User: The target is General stress protein 26, from Flavobacteriaceae.

Target sequence: MYNDEILSRDEKINKIRGIVRDNPICMMATNLVKIPFSAYPMTTLDLVDKGDLIFFTSKKATPFNEIEKDNRVQLLYANDDKKEYLNVFAHATHIFDNLLLDKLWTPIMNRWFDGKNDPDLVILSVSIVHANYWISEDSDSGESGFINLQNYGDVDYKVDQ

Starting binder: SEQEDRDALLVVTFAFQFPKMPKGMSDEEILKEFERAYEKYKGNTFAKMFSKFVIDKLKKKIQ

The two are predicted to dock like this:
């Protein structure tokens, strides 16, 4: 696999999307400065076009306060059937977005929330900074790579302020 | 269905994220959701591990 310099932003996002689509549960590590740090299983619900991984969580869950204090997170995905592994460094933000909520809400969530308007329900938007991936093949040959998505918001639009 | 599969993953991960039990579900109903997740997603390392862990605990509790 060619290195990060060859892929466009859309190609990088599509590479990550392909790994995550078939493998939506990750371990998300929070409070990364603490030893030992915290880690939680999380279900990935979407990878949106701007490159954010989307999750549901609660203001009452332990990761909420840790993320508000330090938004750096590490996500680990592992698919043993496909031999695909992904390690993502990212910035997590608690957001409100009615369109994402309507798109991603499912009635099973009523088991934990009082409908989609429950004030404790939170969307977690995880903006990918960089990622490493490994894809192993049966013949001992494999592929690995590094994807850098940092600074895509800095280009092409400059304003004196 | 794809939605049922996603629902099962949410049940698995929410069970480890939130301190309260899912409302209106018995231990047997919870077990069935975890068994569905295990069967559908046993190729995903974490889905397999967390669903199996809970399945084993609930089966012991229900006995």

Expert: All structures and binding outcomes here are computed, not measured in experiments.

User: The first mutant carries T13S and E33M. The binder's Thr13 touches the target's Ile25, Pro41, Met42 and Thr43, while Glu33 has no steady contact. Does the pair favour binding or disfavour it?

Expert: It strongly favours predicted binding, and this becomes the parent sequence. Ser13 keeps only the Met42 contact and a hydrogen bond to Thr43, while Met33 reaches the target's Ile108. That new hydrophobic contact may help, but neither replacement is tested alone.

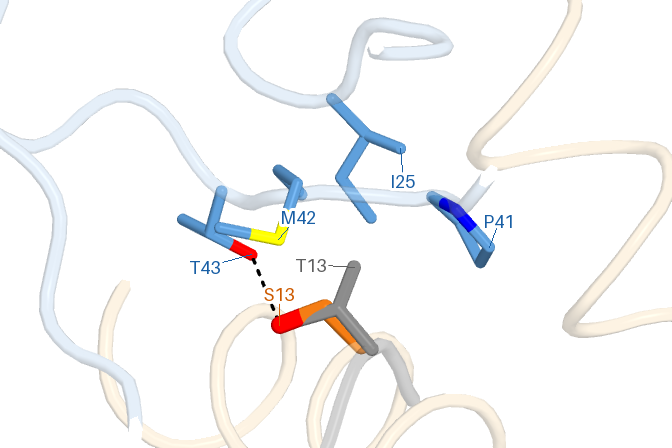
T13S beside Ile25, Pro41, Met42 and Thr43, with the old side chain gray, the new one orange and target residues blue. These views use one predicted model apiece and draw its polar contacts as dashes; the text follows the consensus of the predictions, so the two can differ.

User: Phe14 nestles against the target's Phe56, Met109, Trp112 and Phe113. Do S13D and F14Y render the binder less effective?

Expert: Yes, less effective in the prediction. Asp13 still hydrogen-bonds to Thr43. Tyr14 bonds to Phe56's backbone and touches Trp112, but loses Met109 and Phe113. Added polarity may suit this largely hydrophobic surface poorly.

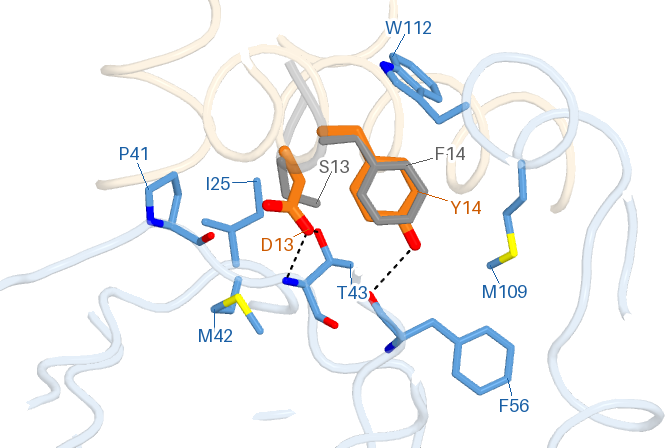
F14Y and S13D near the target's Met42, Thr43, Phe56 and Trp112.

User: Gln3 hydrogen-bonds to the target's Thr106, and Phe18 contacts its Thr57, Ser58, Ala61, Trp112 and Phe113. Is the Q3E and F18N mutant predicted to improve on the parent sequence?

Expert: No, it is roughly equal and is not kept. Glu3 rests against Thr106, and Asn18 touches only Ala61. The contacts don't explain why losing the ring costs so little.

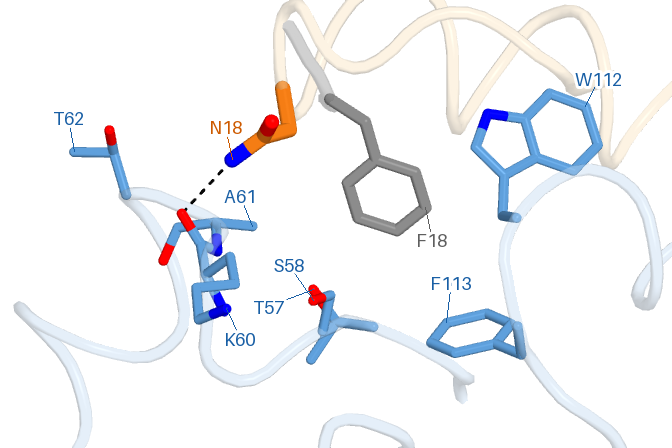
F18N near the target's Thr57, Ser58, Ala61, Trp112 and Phe113.

User: Arg6 lies against the target's Leu45. Does R6V, combined with F14I at the Phe56 patch, favour binding or disfavour it?

Expert: It strongly disfavours it in the model. Val6 only grazes the target's Thr43 and Leu45, and Ile14 retains just Trp112. These short, branched side chains probably lack the necessary reach.

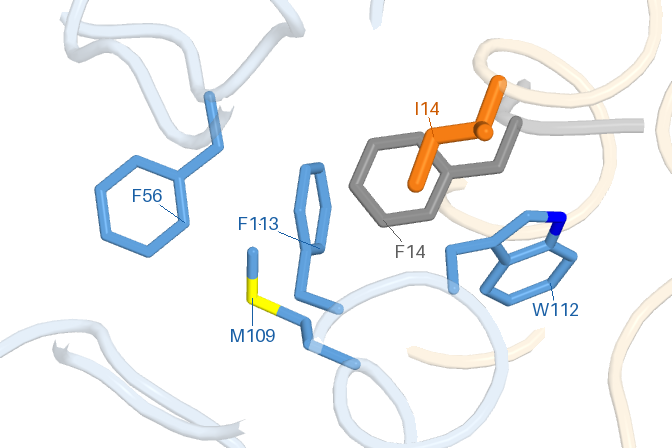
F14I beside the target's Phe56, Met109, Trp112 and Phe113.

User: Leu10 touches the target's Thr43, Leu45 and Met109. Do L10I and F14M, again replacing that ring, make the binder less effective?

Expert: Yes, predicted binding is weaker. Ile10 trades Thr43 for the target's Ile108, and Met14 keeps Phe56, Trp112 and Phe113 but loses Met109. Both remain hydrophobic, which suggests that shape matters too.

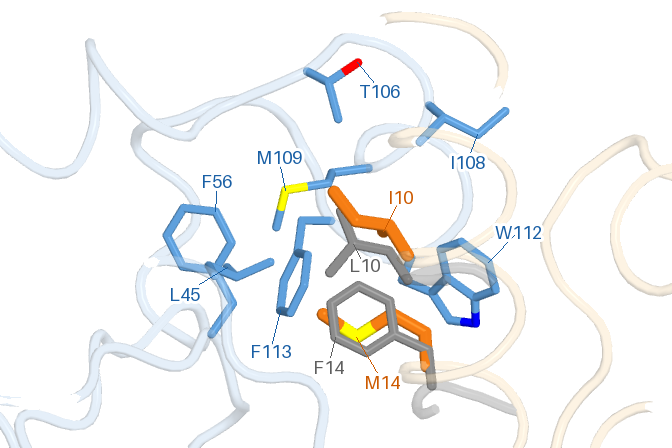
L10I and F14M among the target's Leu45, Phe56, Ile108, Met109, Trp112 and Phe113.

User: The binder's Phe16 touches the target's Pro41, and the binder's Tyr41 touches its Pro24. Would F16M with Y41R be an improvement?

Expert: No, it is predicted to be a large step backward. Met16 and Arg41 touch the same prolines, so their contacts don't explain the drop. Aromatic rings often stack well against proline, and that fit may be lost.

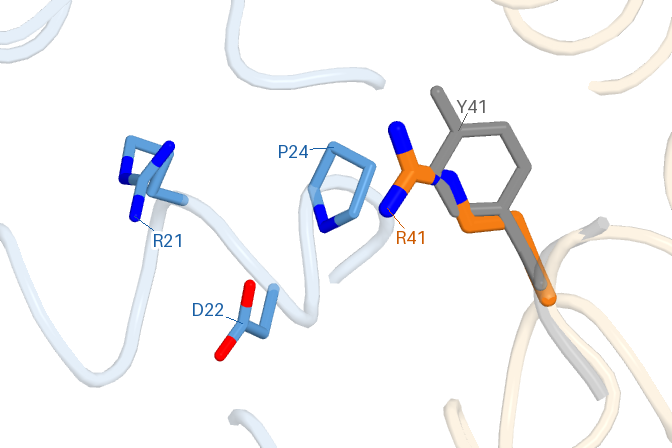
Y41R near the target's Arg21, Asp22 and Pro24.

User: Returning to Gln3 at the target's Thr106 and Phe18 by its Ser58, do Q3L and F18W favour binding or disfavour it?

Expert: They are expected to disfavour it greatly. Leu3 cannot form the side-chain hydrogen bond, and Trp18 keeps the old ring's partners except Thr57. The binder's Gln17 and Asn44 also change their hydrogen bonds, so the bulkier ring may disturb the overall fit.

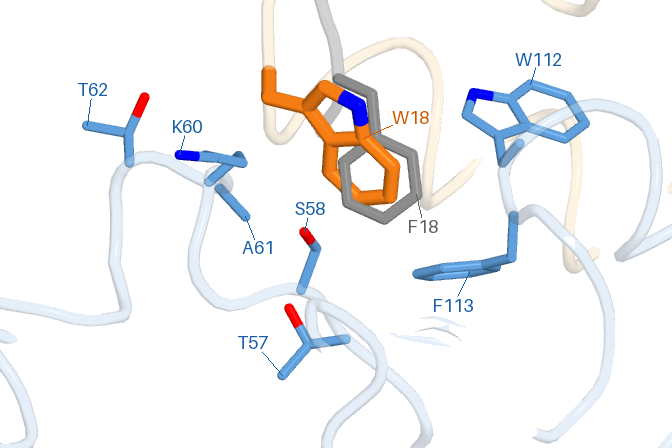
F18W near the target's Thr57, Ser58, Ala61, Trp112 and Phe113.

User: Ser13 meets the target's Met42 and Thr43, while Ala15 only brushes its Trp112. Do S13T and A15I leave the binder less effective?

Expert: No, more effective by prediction, and this becomes the parent sequence. Thr13 regains the target's Ile25 and Pro41, and Ile15 settles against Trp112. Extra nonpolar surface plausibly helps at either site. Since restoring threonine is part of a gain, Met33 looks the likelier source of the first improvement.

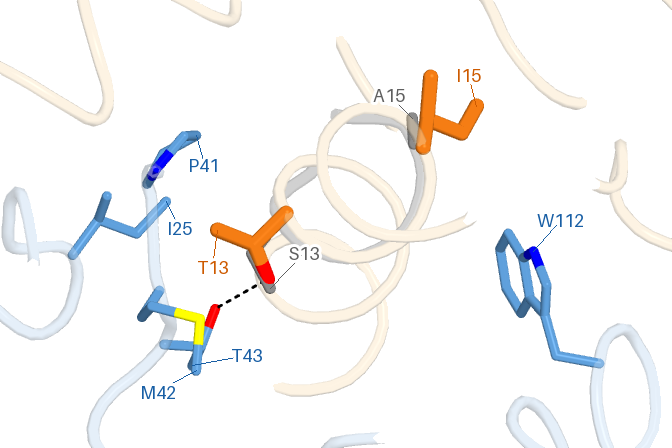
S13T and A15I beside the target's Ile25, Pro41, Met42, Thr43 and Trp112.

User: Lys23 contacts the target's Arg111 and forms a salt bridge with its Asp114. Phe46 touches the target's Ile25, Cys26, Met27, Leu76 and Tyr77. Does K23Y with F46V improve on the parent sequence?

Expert: No, the model shows a large step backward. Tyr23 keeps the backbone hydrogen bonds to Arg111 but loses the salt bridge. Val46 no longer reaches Leu76 or Tyr77, probably leaving that hydrophobic patch underfilled. Either loss could contribute.

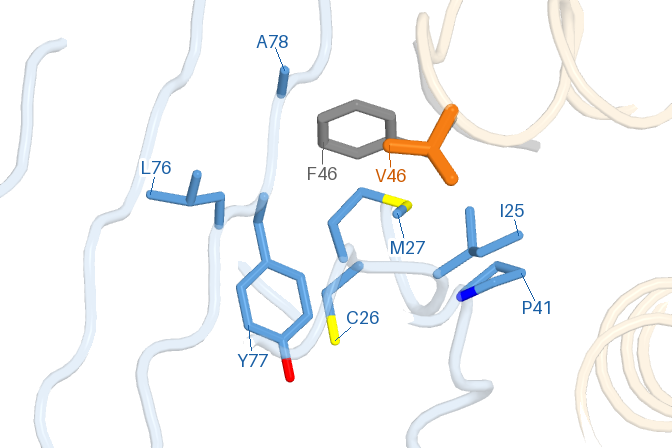
F46V near the target's Ile25, Cys26, Met27, Leu76 and Tyr77.

User: Do Q3I and F18P, at the same Thr106 and Ser58 sites of the target as before, favour binding or disfavour it?

Expert: They strongly disfavour predicted binding. Ile3 has no steady contact, and Pro18 touches only the target's Ala61. Asn18 made the same contact without a clear penalty, so likelier causes are proline straining the end of the first helix or position 3 losing its polar group.

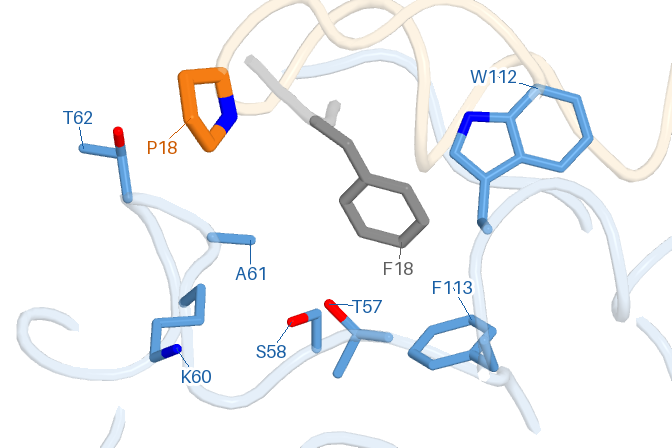
F18P near the target's Thr57, Ser58, Ala61, Trp112 and Phe113.

User: Leu9 rests against the target's Pro24, Ile25 and Thr43, and the backbone of the binder's Gly24 hydrogen-bonds to the target's Arg111. Do L9G and G24D make the binder less effective?

Expert: Yes, it is predicted to be less effective. Gly9 keeps only a backbone hydrogen bond to Thr43, and Asp24 keeps the one to Arg111. Removing leucine probably sacrifices both hydrophobic contact and helix stability.

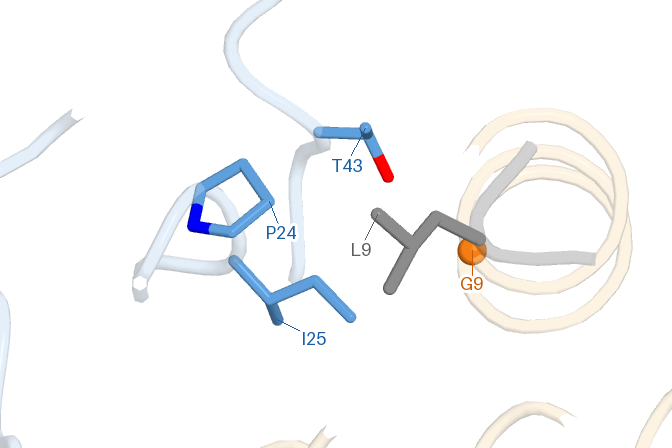
L9G beside the target's Pro24, Ile25 and Thr43.

User: With Arg6 against the target's Leu45 and Gly24 bonded to its Arg111, is R6M with G24Y an improvement?

Expert: No, a large computed step backward. Met6 touches the target's Pro24 and Leu45, and Tyr24 keeps the backbone bond, so their contacts explain little. Both mutants that replace Gly24 fare worse, hinting that this loop needs glycine's backbone freedom.

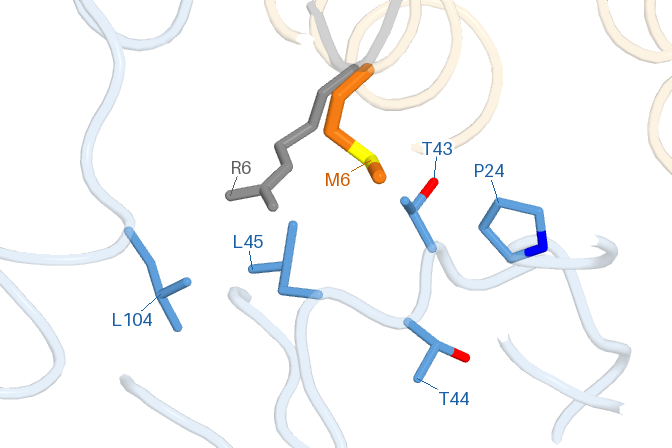
R6M near the target's Pro24, Thr43 and Leu45.

User: Pro19, in the loop after the first helix, and Val54, in the third helix, make no steady target contact. Do P19G and V54L favour binding or disfavour it?

Expert: They favour it in the prediction, giving a new parent sequence. Neither new residue has a steady contact either. Nearby, the binder's Pro22 regains the target's Arg111, while Ile15 loses Trp112. The contacts don't explain the gain, though a freer loop or a better-filled binder core might.

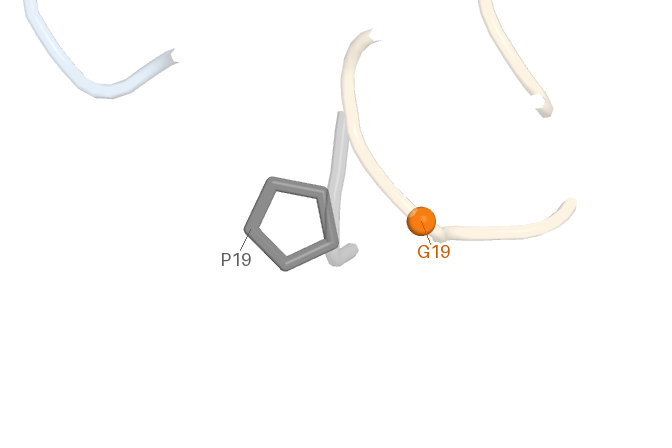
P19G, with no target residue close enough to be drawn.

User: Arg6 now also hydrogen-bonds to the backbone of the target's Leu45, and Phe50 touches its Met27 and Pro41. Do R6Y and F50L render the binder less effective?

Expert: No, about equally effective as modelled, so the parent sequence stays. Tyr6 loses that bond but touches the target's Pro24 and Leu45, while Leu50 keeps only Pro41. The added contact may offset the losses.

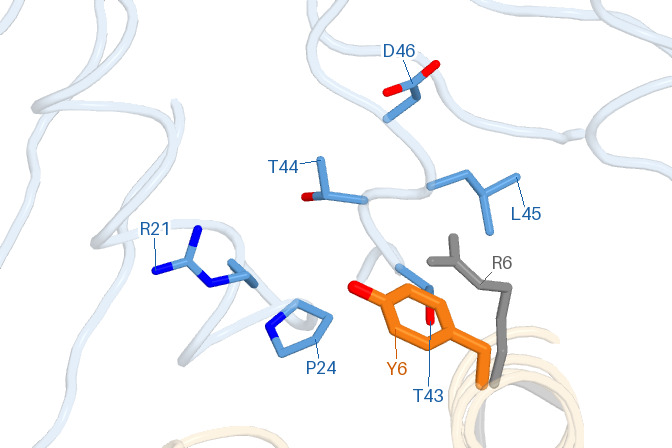
R6Y near the target's Pro24, Thr43 and Leu45.

User: Ala47 touches the target's Ile25, and Phe14 still occupies the Phe56 patch. Is F14L with A47E predicted to be an improvement?

Expert: No, it is a predicted step backward. Leu14 keeps the target's Met109 and Trp112 but loses Phe56 and Phe113. Glu47 adds contacts with its Asn23 and Pro24 and bonds to Ile25's backbone. Those gains apparently fail to make up for the missing ring.

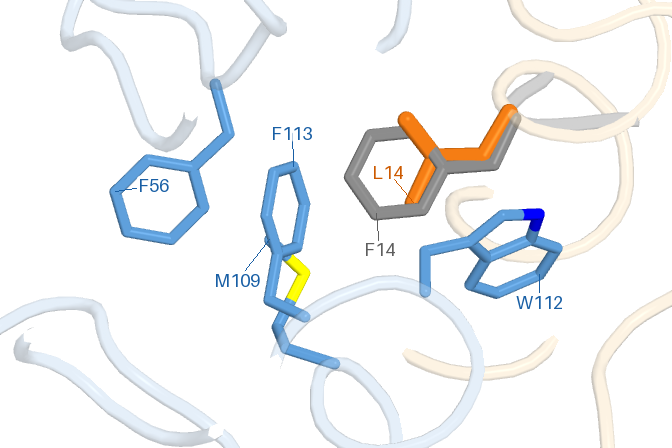
F14L beside the target's Phe56, Met109, Trp112 and Phe113.

User: Ile30, in the second helix, and Ile62, in the third, have no steady target contact. Do I30T and I62M favour binding or disfavour it?

Expert: Neither, the prediction suggests, and they are not kept. Thr30 and Met62 also stay off the interface, which probably accounts for the similar result.

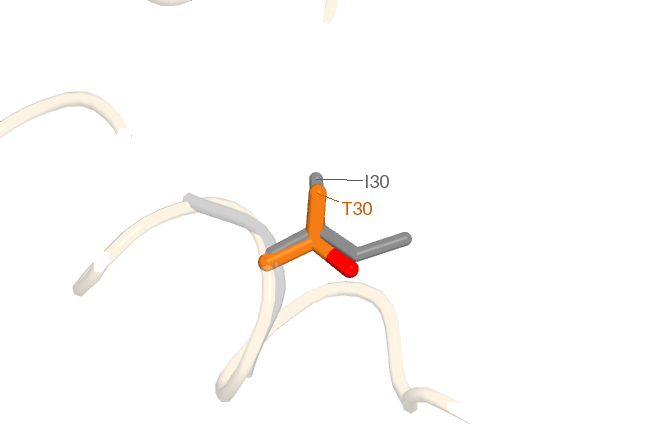
I30T, with no target residue close enough to be drawn.

User: Which design is best overall, and what does this target want?

Expert: The best carries A15I, P19G, E33M and V54L, with Thr13 restored. It is predicted to bind far better than the starting binder, through a confidently modelled interface.

Final sequence: SEQEDRDALLVVTFIFQFGKMPKGMSDEEILKMFERAYEKYKGNTFAKMFSKFLIDKLKKKIQ

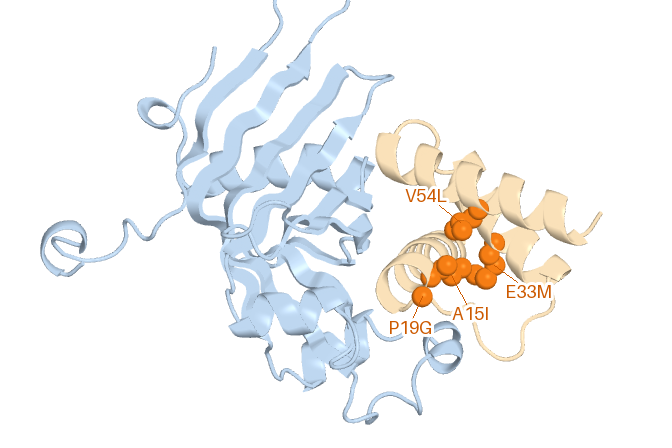
The final complex, with the target pale blue, the binder pale orange and side chains that differ from the start as orange spheres.

Replacements come in pairs, so individual preferences are inferences. The predictions favour a largely hydrophobic first helix, most consistently phenylalanine at 14 against the target's Phe56, Met109, Trp112 and Phe113. Every mutant replacing it does worse. They also favour leucines at 9 and 10 near the target's Thr43, and threonine at 13, which hydrogen-bonds to Thr43 while covering nonpolar neighbours.

Elsewhere, they favour rings at binder positions 16 and 41 against the target's prolines, Phe46 against its Leu76 and Tyr77, and Met33 by its Ile108. The loop that meets the target's Arg111 fares best with Gly19, Lys23 and Gly24.

Asn18, Tyr6 and Leu50 appear tolerated. The predictions argue against tryptophan or proline at 18, hydrophobic residues at 3, and shrinking the side chains at 9, 14 or 46.